The target is the transcriptional regulator Spx from Bacillales.

Target sequence: MLKLYIKPGCTSCRKAKKWLEANGIAFVERNIFTKSLTLSEIMEIFRLTDNGTDDVISMRSRVAKNKIADMNQLSLKELYNFIQENPSILKSPIIHDEKRLMVGYNEHQIRRFIPKSVRLLYLHEAQKII

Starting nanobody, numbered sequentially along the chain: EVQLQASGGGLVQPGGSLRLSCAASGIILSDLLTSWYRQAPGKQREVVATIDSDGDTYYQDSVEGRFTISRDMAKNTVYLQMNSLKPEDTAVYFCNAVDAEDAALDYWGQGTQVTVSS

Here is the predicted structure of the unmutated complex.
Amino acid sequence: MLKLYIKPGCTSCRKAKKWLEANGIAFVERNIFTKSLTLSEIMEIFRLTDNGTDDVISMRSRVAKNKIADMNQLSLKELYNFIQENPSILKSPIIHDEKRLMVGYNEHQIRRFIPKSVRLLYLHEAQKII
Amino acid sequence: EVQLQASGGGLVQPGGSLRLSCAASGIILSDLLTSWYRQAPGKQREVVATIDSDGDTYYQDSVEGRFTISRDMAKNTVYLQMNSLKPEDTAVYFCNAVDAEDAALDYWGQGTQVTVSS
């Protein structure tokens, strides 16, 4: 099942949601400000990153900056607890299934979440038209 | 120059009520997502209630039906009305205002103590 983590009012989050709806892709929406992120949710996101914190934490955040070099020296438990207490430091949207993660909205990369059978059908139809 | 001032805390008996206020200067809260967080002794800080820029509200399960977040755009203030208070609501309460688009716009107020004790 596809999960969409959002901040309310985020334009990129609205674009991602609209794209998924327009393409009939089922997803579960998770507002990160209605309930503290669970350790399980954070662990799943981090498992799917290529570069850990660099992929999902915004260093534009003053909260993240004030935690500075310590963030790279934190234990995993300390890092996850800090994220739970400070969800604003996460980049948004965060979209993932069991295997793939996208951070931020990219209209080309989000297509990876179209089921493979549907992608093959689109390719087949495009070849007929050309 | 941006300031969030949380006030309205105090000591109350179980079943009592309090209203917390978060007054802002230097920013306009109606453009932002504003949340109340709380931190009990020895516990992690947790989100309790949130009001977004569209005015939609969200609550932690343990407080839904008892707490109400609201705002007064003319006074640039966000409120947390806390009814049917329980000892487990004892905590320092903080207000937070963020912009969903710009992570640099993330502001915290000083805490106000709420104590619920018989």

All structures and binding changes described here are computed predictions, not laboratory measurements.

## Design 1: A103→G

Does the nanobody gain or lose affinity for Spx with the CDR3 mutation A103→G?

Prediction: It loses affinity. In the starting design, A103 rests against target S61, whereas the glycine variant cannot be placed reliably on Spx. Glycine removes a methyl group and frees the backbone, either of which could unsettle the loop. The starting design remains the running best.

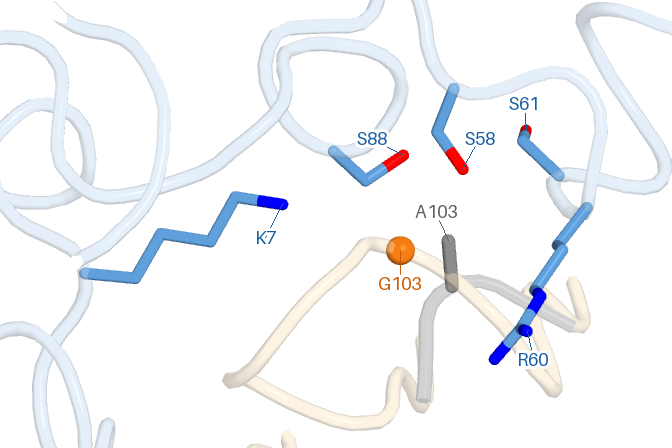
A103→G, with the old side chain in gray, the new residue in orange, and target K7, S58, R60, S61 and S88 in blue. In every panel, a dashed line is a polar contact in that particular model; only those that persist from model to model count as bonds in the text.

## Design 2: L33→I

Is binding gained or reduced with L33→I in CDR1?

Prediction: Gained. Leucine and isoleucine both sit against target P8 and F33, but in the variant, binder T50 also presses against F33. Isoleucine branches closer to the backbone, which may help this hydrophobic patch fit together more snugly. This design becomes the running best, and I33 is carried forward.

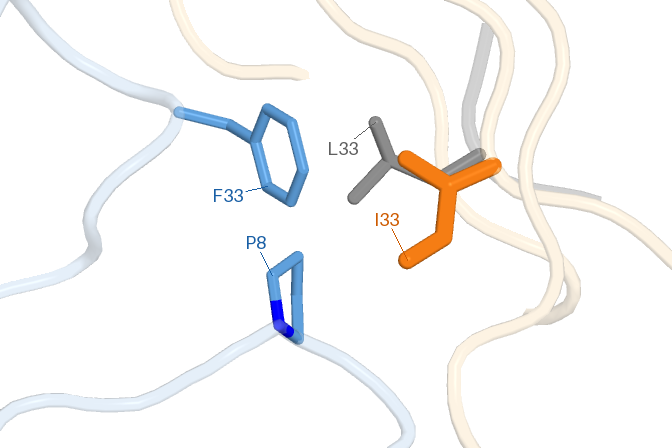
L33→I beside target P8 and F33.

## Design 3: L105→E

Does binding survive L105→E in CDR3 intact?

Prediction: No, it weakens sharply. L105 has no consistent contact with Spx, so direct contacts do not explain why the glutamate variant lacks a dependable binding mode. The leucine may support the shape of CDR3 in a way that a charged residue cannot.

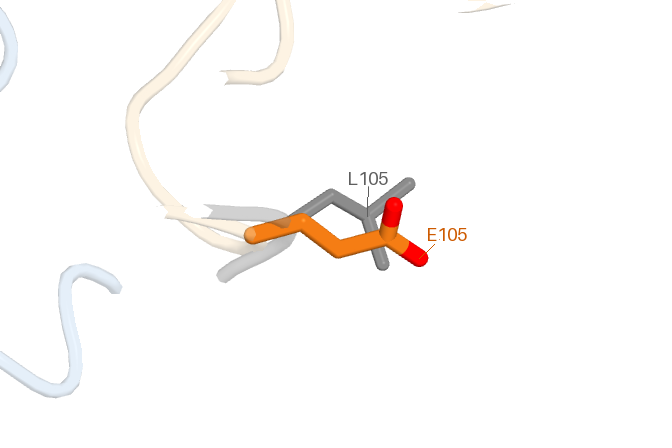
L105→E, with no target residue near enough to be drawn.

## Design 4: I33→M

Compared with the running best, does the CDR1 variant I33→M gain or lose affinity?

Prediction: It loses a great deal of affinity. Methionine still meets target P8 and F33, but binder T50 no longer presses against F33, and binder V98 loses contact with target S88. The longer, unbranched side chain probably disturbs the fit of its neighbours, suggesting that shape matters here as well as hydrophobicity. I33 stays.

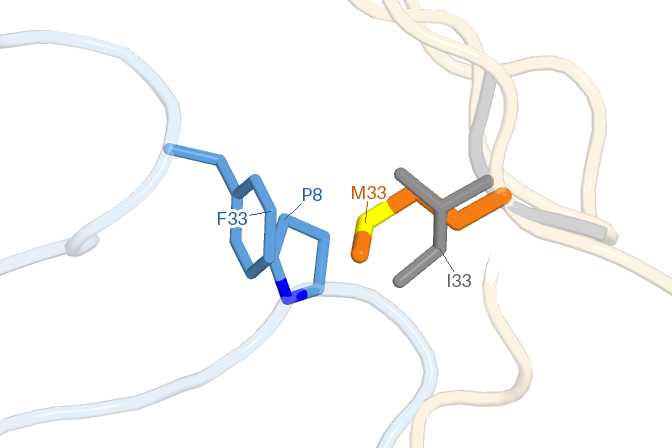
I33→M beside target P8 and F33.

## Design 5: A103→G

Is binding gained or reduced with A103→G now that the nanobody carries I33?

Prediction: Greatly reduced. In the running best, A103 lies against both target R60 and S61, and with glycine the arrangement of the complex becomes uncertain. The mutation fares worse with either residue at binder position 33, which suggests that alanine's small contact surface or stiffer backbone is useful in both settings.

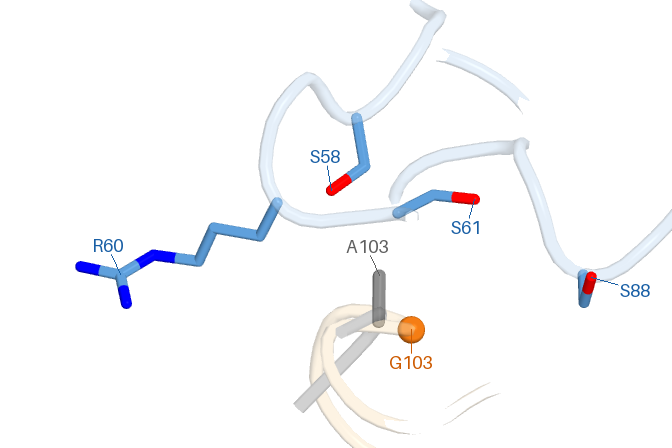
A103→G among target S58, R60, S61 and S88.

## Design 6: A100→D

Does binding stay intact with A100→D in CDR3?

Prediction: No, it becomes much weaker. A100 nestles against G9 and C10 in a target loop, while the aspartate variant finds no convincing position on Spx. Aspartate may be too large for this close approach, and its charge would be costly to shield from water.

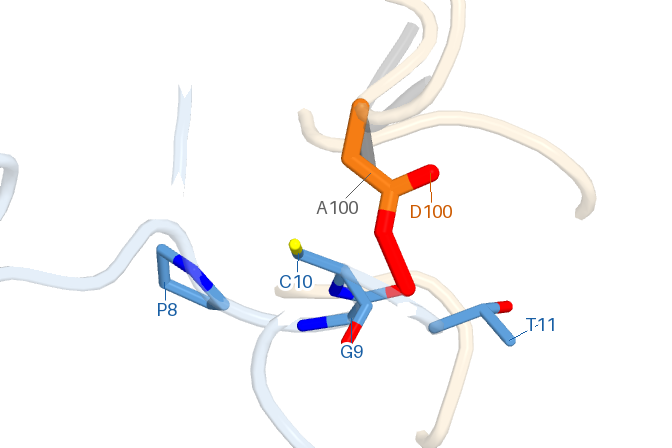
A100→D next to target P8, G9, C10 and T11.

## Design 7: E101→Y

Does the CDR3 variant E101→Y gain or lose affinity relative to the running best?

Prediction: It loses affinity by a wide margin. E101 lies along target C10 and T11 and hydrogen bonds to both the backbone and the side chain of T11. No trustworthy complex emerges with tyrosine. Its bulky ring and single hydroxyl probably cannot reproduce the hydrogen bonds of a compact carboxylate.

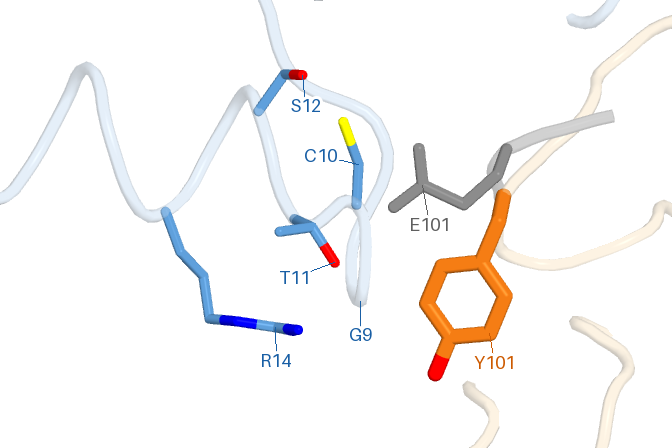
E101→Y laid onto the earlier design's pose, with target G9, C10, T11, S12 and R14.

## Design 8: A100→G

Is binding gained or reduced with A100→G?

Prediction: Reduced. Alanine's contacts with target G9 and C10 give way to glancing ones with K7, C10 and S92. Glycine adds neither bulk nor charge, so the likely cost is the missing methyl group or a looser CDR3 backbone.

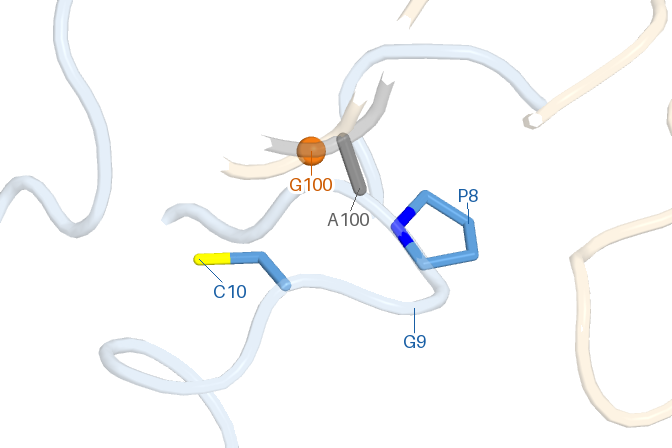
A100→G next to target P8, G9 and C10.

## Design 9: D102→L

Does binding survive D102→L in CDR3 intact?

Prediction: No, it weakens severely. D102 forms a salt bridge with target R60, and the leucine variant has no well-defined placement on Spx. Leucine is roughly similar in shape but offers arginine neither a negative charge nor a side-chain hydrogen bond, which plausibly accounts for the loss.

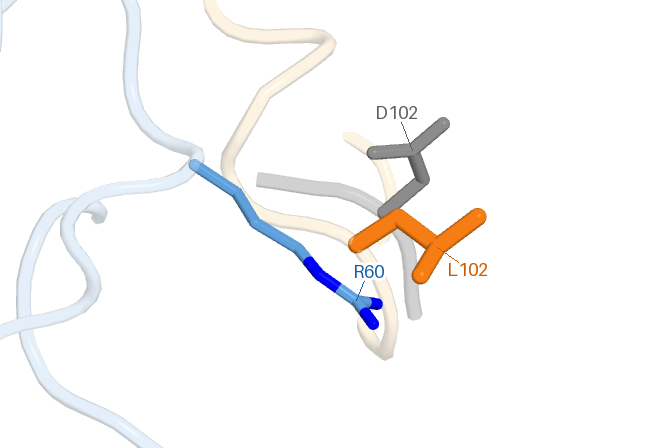
D102→L with target R60.

## Design 10: A104→G

Does A104→G in CDR3 raise or lower affinity compared with the running best?

Prediction: It lowers affinity. The backbone of A104 hydrogen bonds to target R62, whereas G104 only grazes R60, S61 and R62. Glycine has the backbone atoms needed for the same bond, so the effect is probably indirect, with a more flexible loop holding those atoms in place less well.

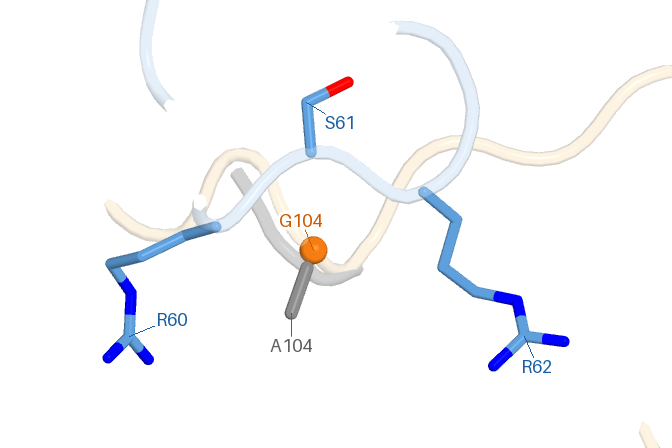
A104→G near target R60, S61 and R62.

## Design 11: V98→M

Is binding gained or reduced with V98→M in CDR3?

Prediction: Greatly reduced. Methionine keeps valine's contacts with target F33 and S88 and also reaches K7. Elsewhere, binder D61 gains a salt bridge with target K35, and binder E101 gains a hydrogen bond to the backbone of target S12. However, hydrogen bonds are lost between the backbone of binder R45 and target E85, and between binder T50 and the backbone of target F33. The longer side chain seems to shift the nanobody, and the new contacts apparently do not make up for the disturbed fit.

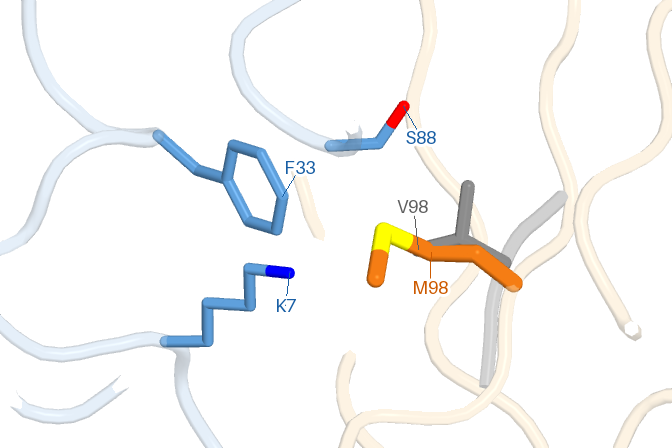
V98→M among target K7, F33 and S88.

## Design 12: D102→N

Does binding come through D102→N intact?

Prediction: No, it weakens. The salt bridge with target R60 dwindles to a faint contact. Asparagine keeps aspartate's size and remains polar, which may be why it costs less than leucine. Together, the two mutations point to the negative charge as the valuable feature.

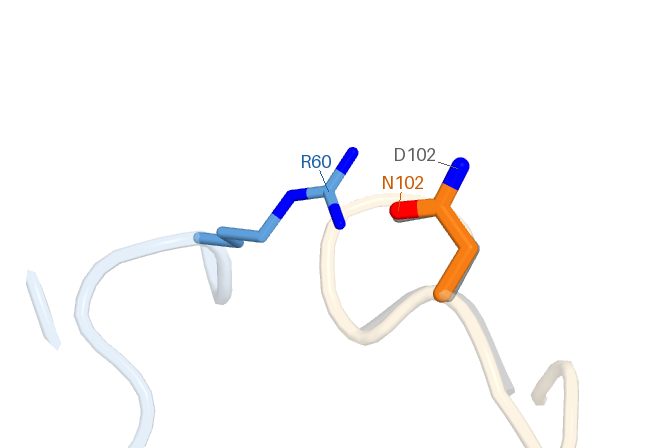
D102→N with target R60.

## Design 13: A100→M

Does the A100→M variant gain or lose affinity against the running best?

Prediction: It loses a large amount of affinity. Alanine fits against target G9 and C10, but with methionine the nanobody's position is unresolved. Because methionine is uncharged, crowding is the simplest explanation that also covers aspartate. With glycine worse as well, this site appears to suit a side chain about the size of a methyl group.

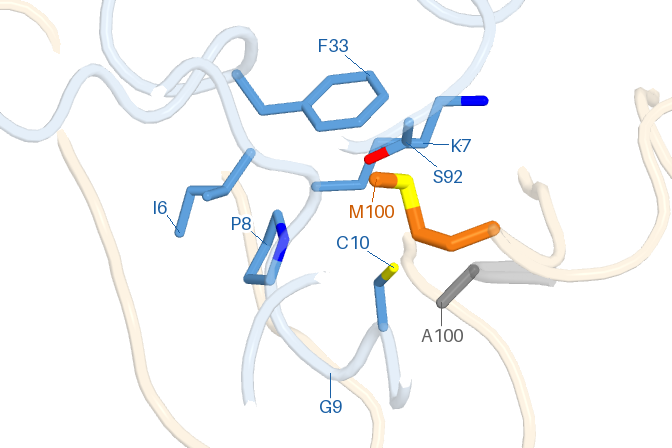
A100→M laid onto the earlier design's pose, with target I6, K7, P8, G9, C10, F33 and S92.

## Design 14: Y58→R

Is binding gained or reduced with Y58→R in CDR2?

Prediction: Sharply reduced. In the running best, Y58 leans on target P8, while the arginine variant yields no reliable complex. Aromatic rings often pair well with proline, and a flexible, charged side chain is probably a poor substitute for that flat surface.

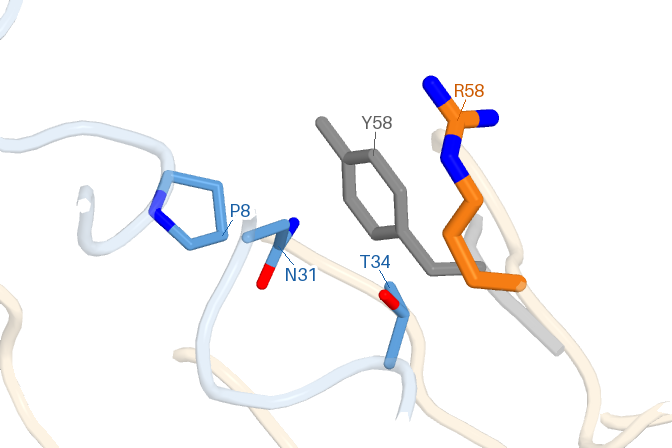
Y58→R near target P8, N31 and T34.

## Design 15: Y59→R

Does binding survive Y59→R in CDR2 intact?

Prediction: Yes, and it improves. Both tyrosine and arginine merely brush target T34, so the contacts do not explain the gain. This design becomes the running best, keeping R59 alongside I33.

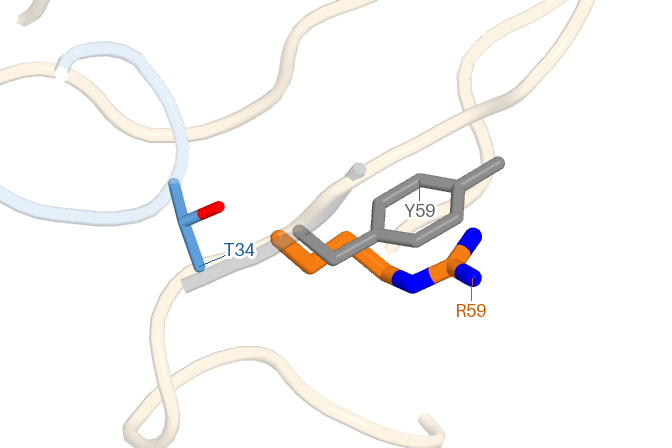
Y59→R near target T34.

## What Spx wants from a binder

The best design overall is design 15, which carries L33→I and Y59→R. It is predicted to bind far better than the starting nanobody, although its modelled interface is only moderately confident.

Final sequence: EVQLQASGGGLVQPGGSLRLSCAASGIILSDLITSWYRQAPGKQREVVATIDSDGDTYRQDSVEGRFTISRDMAKNTVYLQMNSLKPEDTAVYFCNAVDAEDAALDYWGQGTQVTVSS

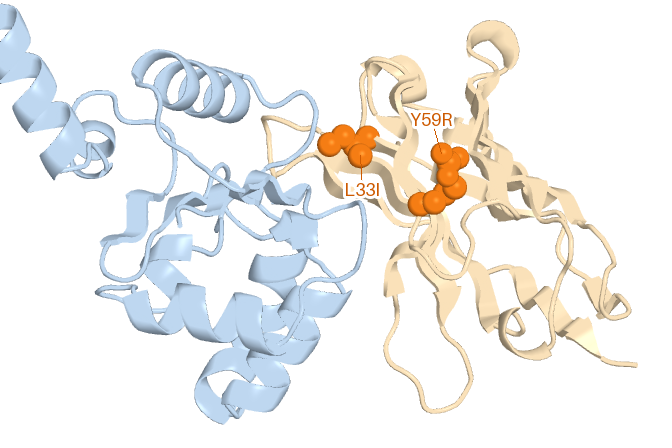
The whole final complex, with Spx in pale blue, the nanobody in pale orange, and the side chains from L33→I and Y59→R as orange spheres.

Around target P8 and F33, the predictions favor closely fitted hydrophobic side chains. On the binder, that means isoleucine at 33, valine at 98 and tyrosine at 58, with T50 touching F33 and hydrogen bonding to its backbone. Arginine is preferred to tyrosine at binder position 59, for reasons that remain unclear.

In CDR3, they favor small residues alongside well-placed acids. Binder A100 fits target G9 and C10, A103 meets R60 and S61, and alanine also outperforms glycine at 104. Binder E101 hydrogen bonds to target T11, and D102 pairs with R60.

Other modelled contacts are untested by mutation. In the nanobody framework, Q44 and R45 engage target N81, Q84, E85 and N86, while V47 meets F33 and K35 and Y37 meets P87. In the binder's loops, D52 touches target P8, D106 hydrogen bonds to R62 and S88, and Y107 lies against R62.

The predictions argue against methionine at binder positions 33 and 98, larger side chains at 100, and glycine at 100, 103 or 104. They also disfavor giving up the acids at 101 and 102, trading the ring at 58 for arginine, or placing glutamate at 105, even though L105 makes no lasting contact with Spx.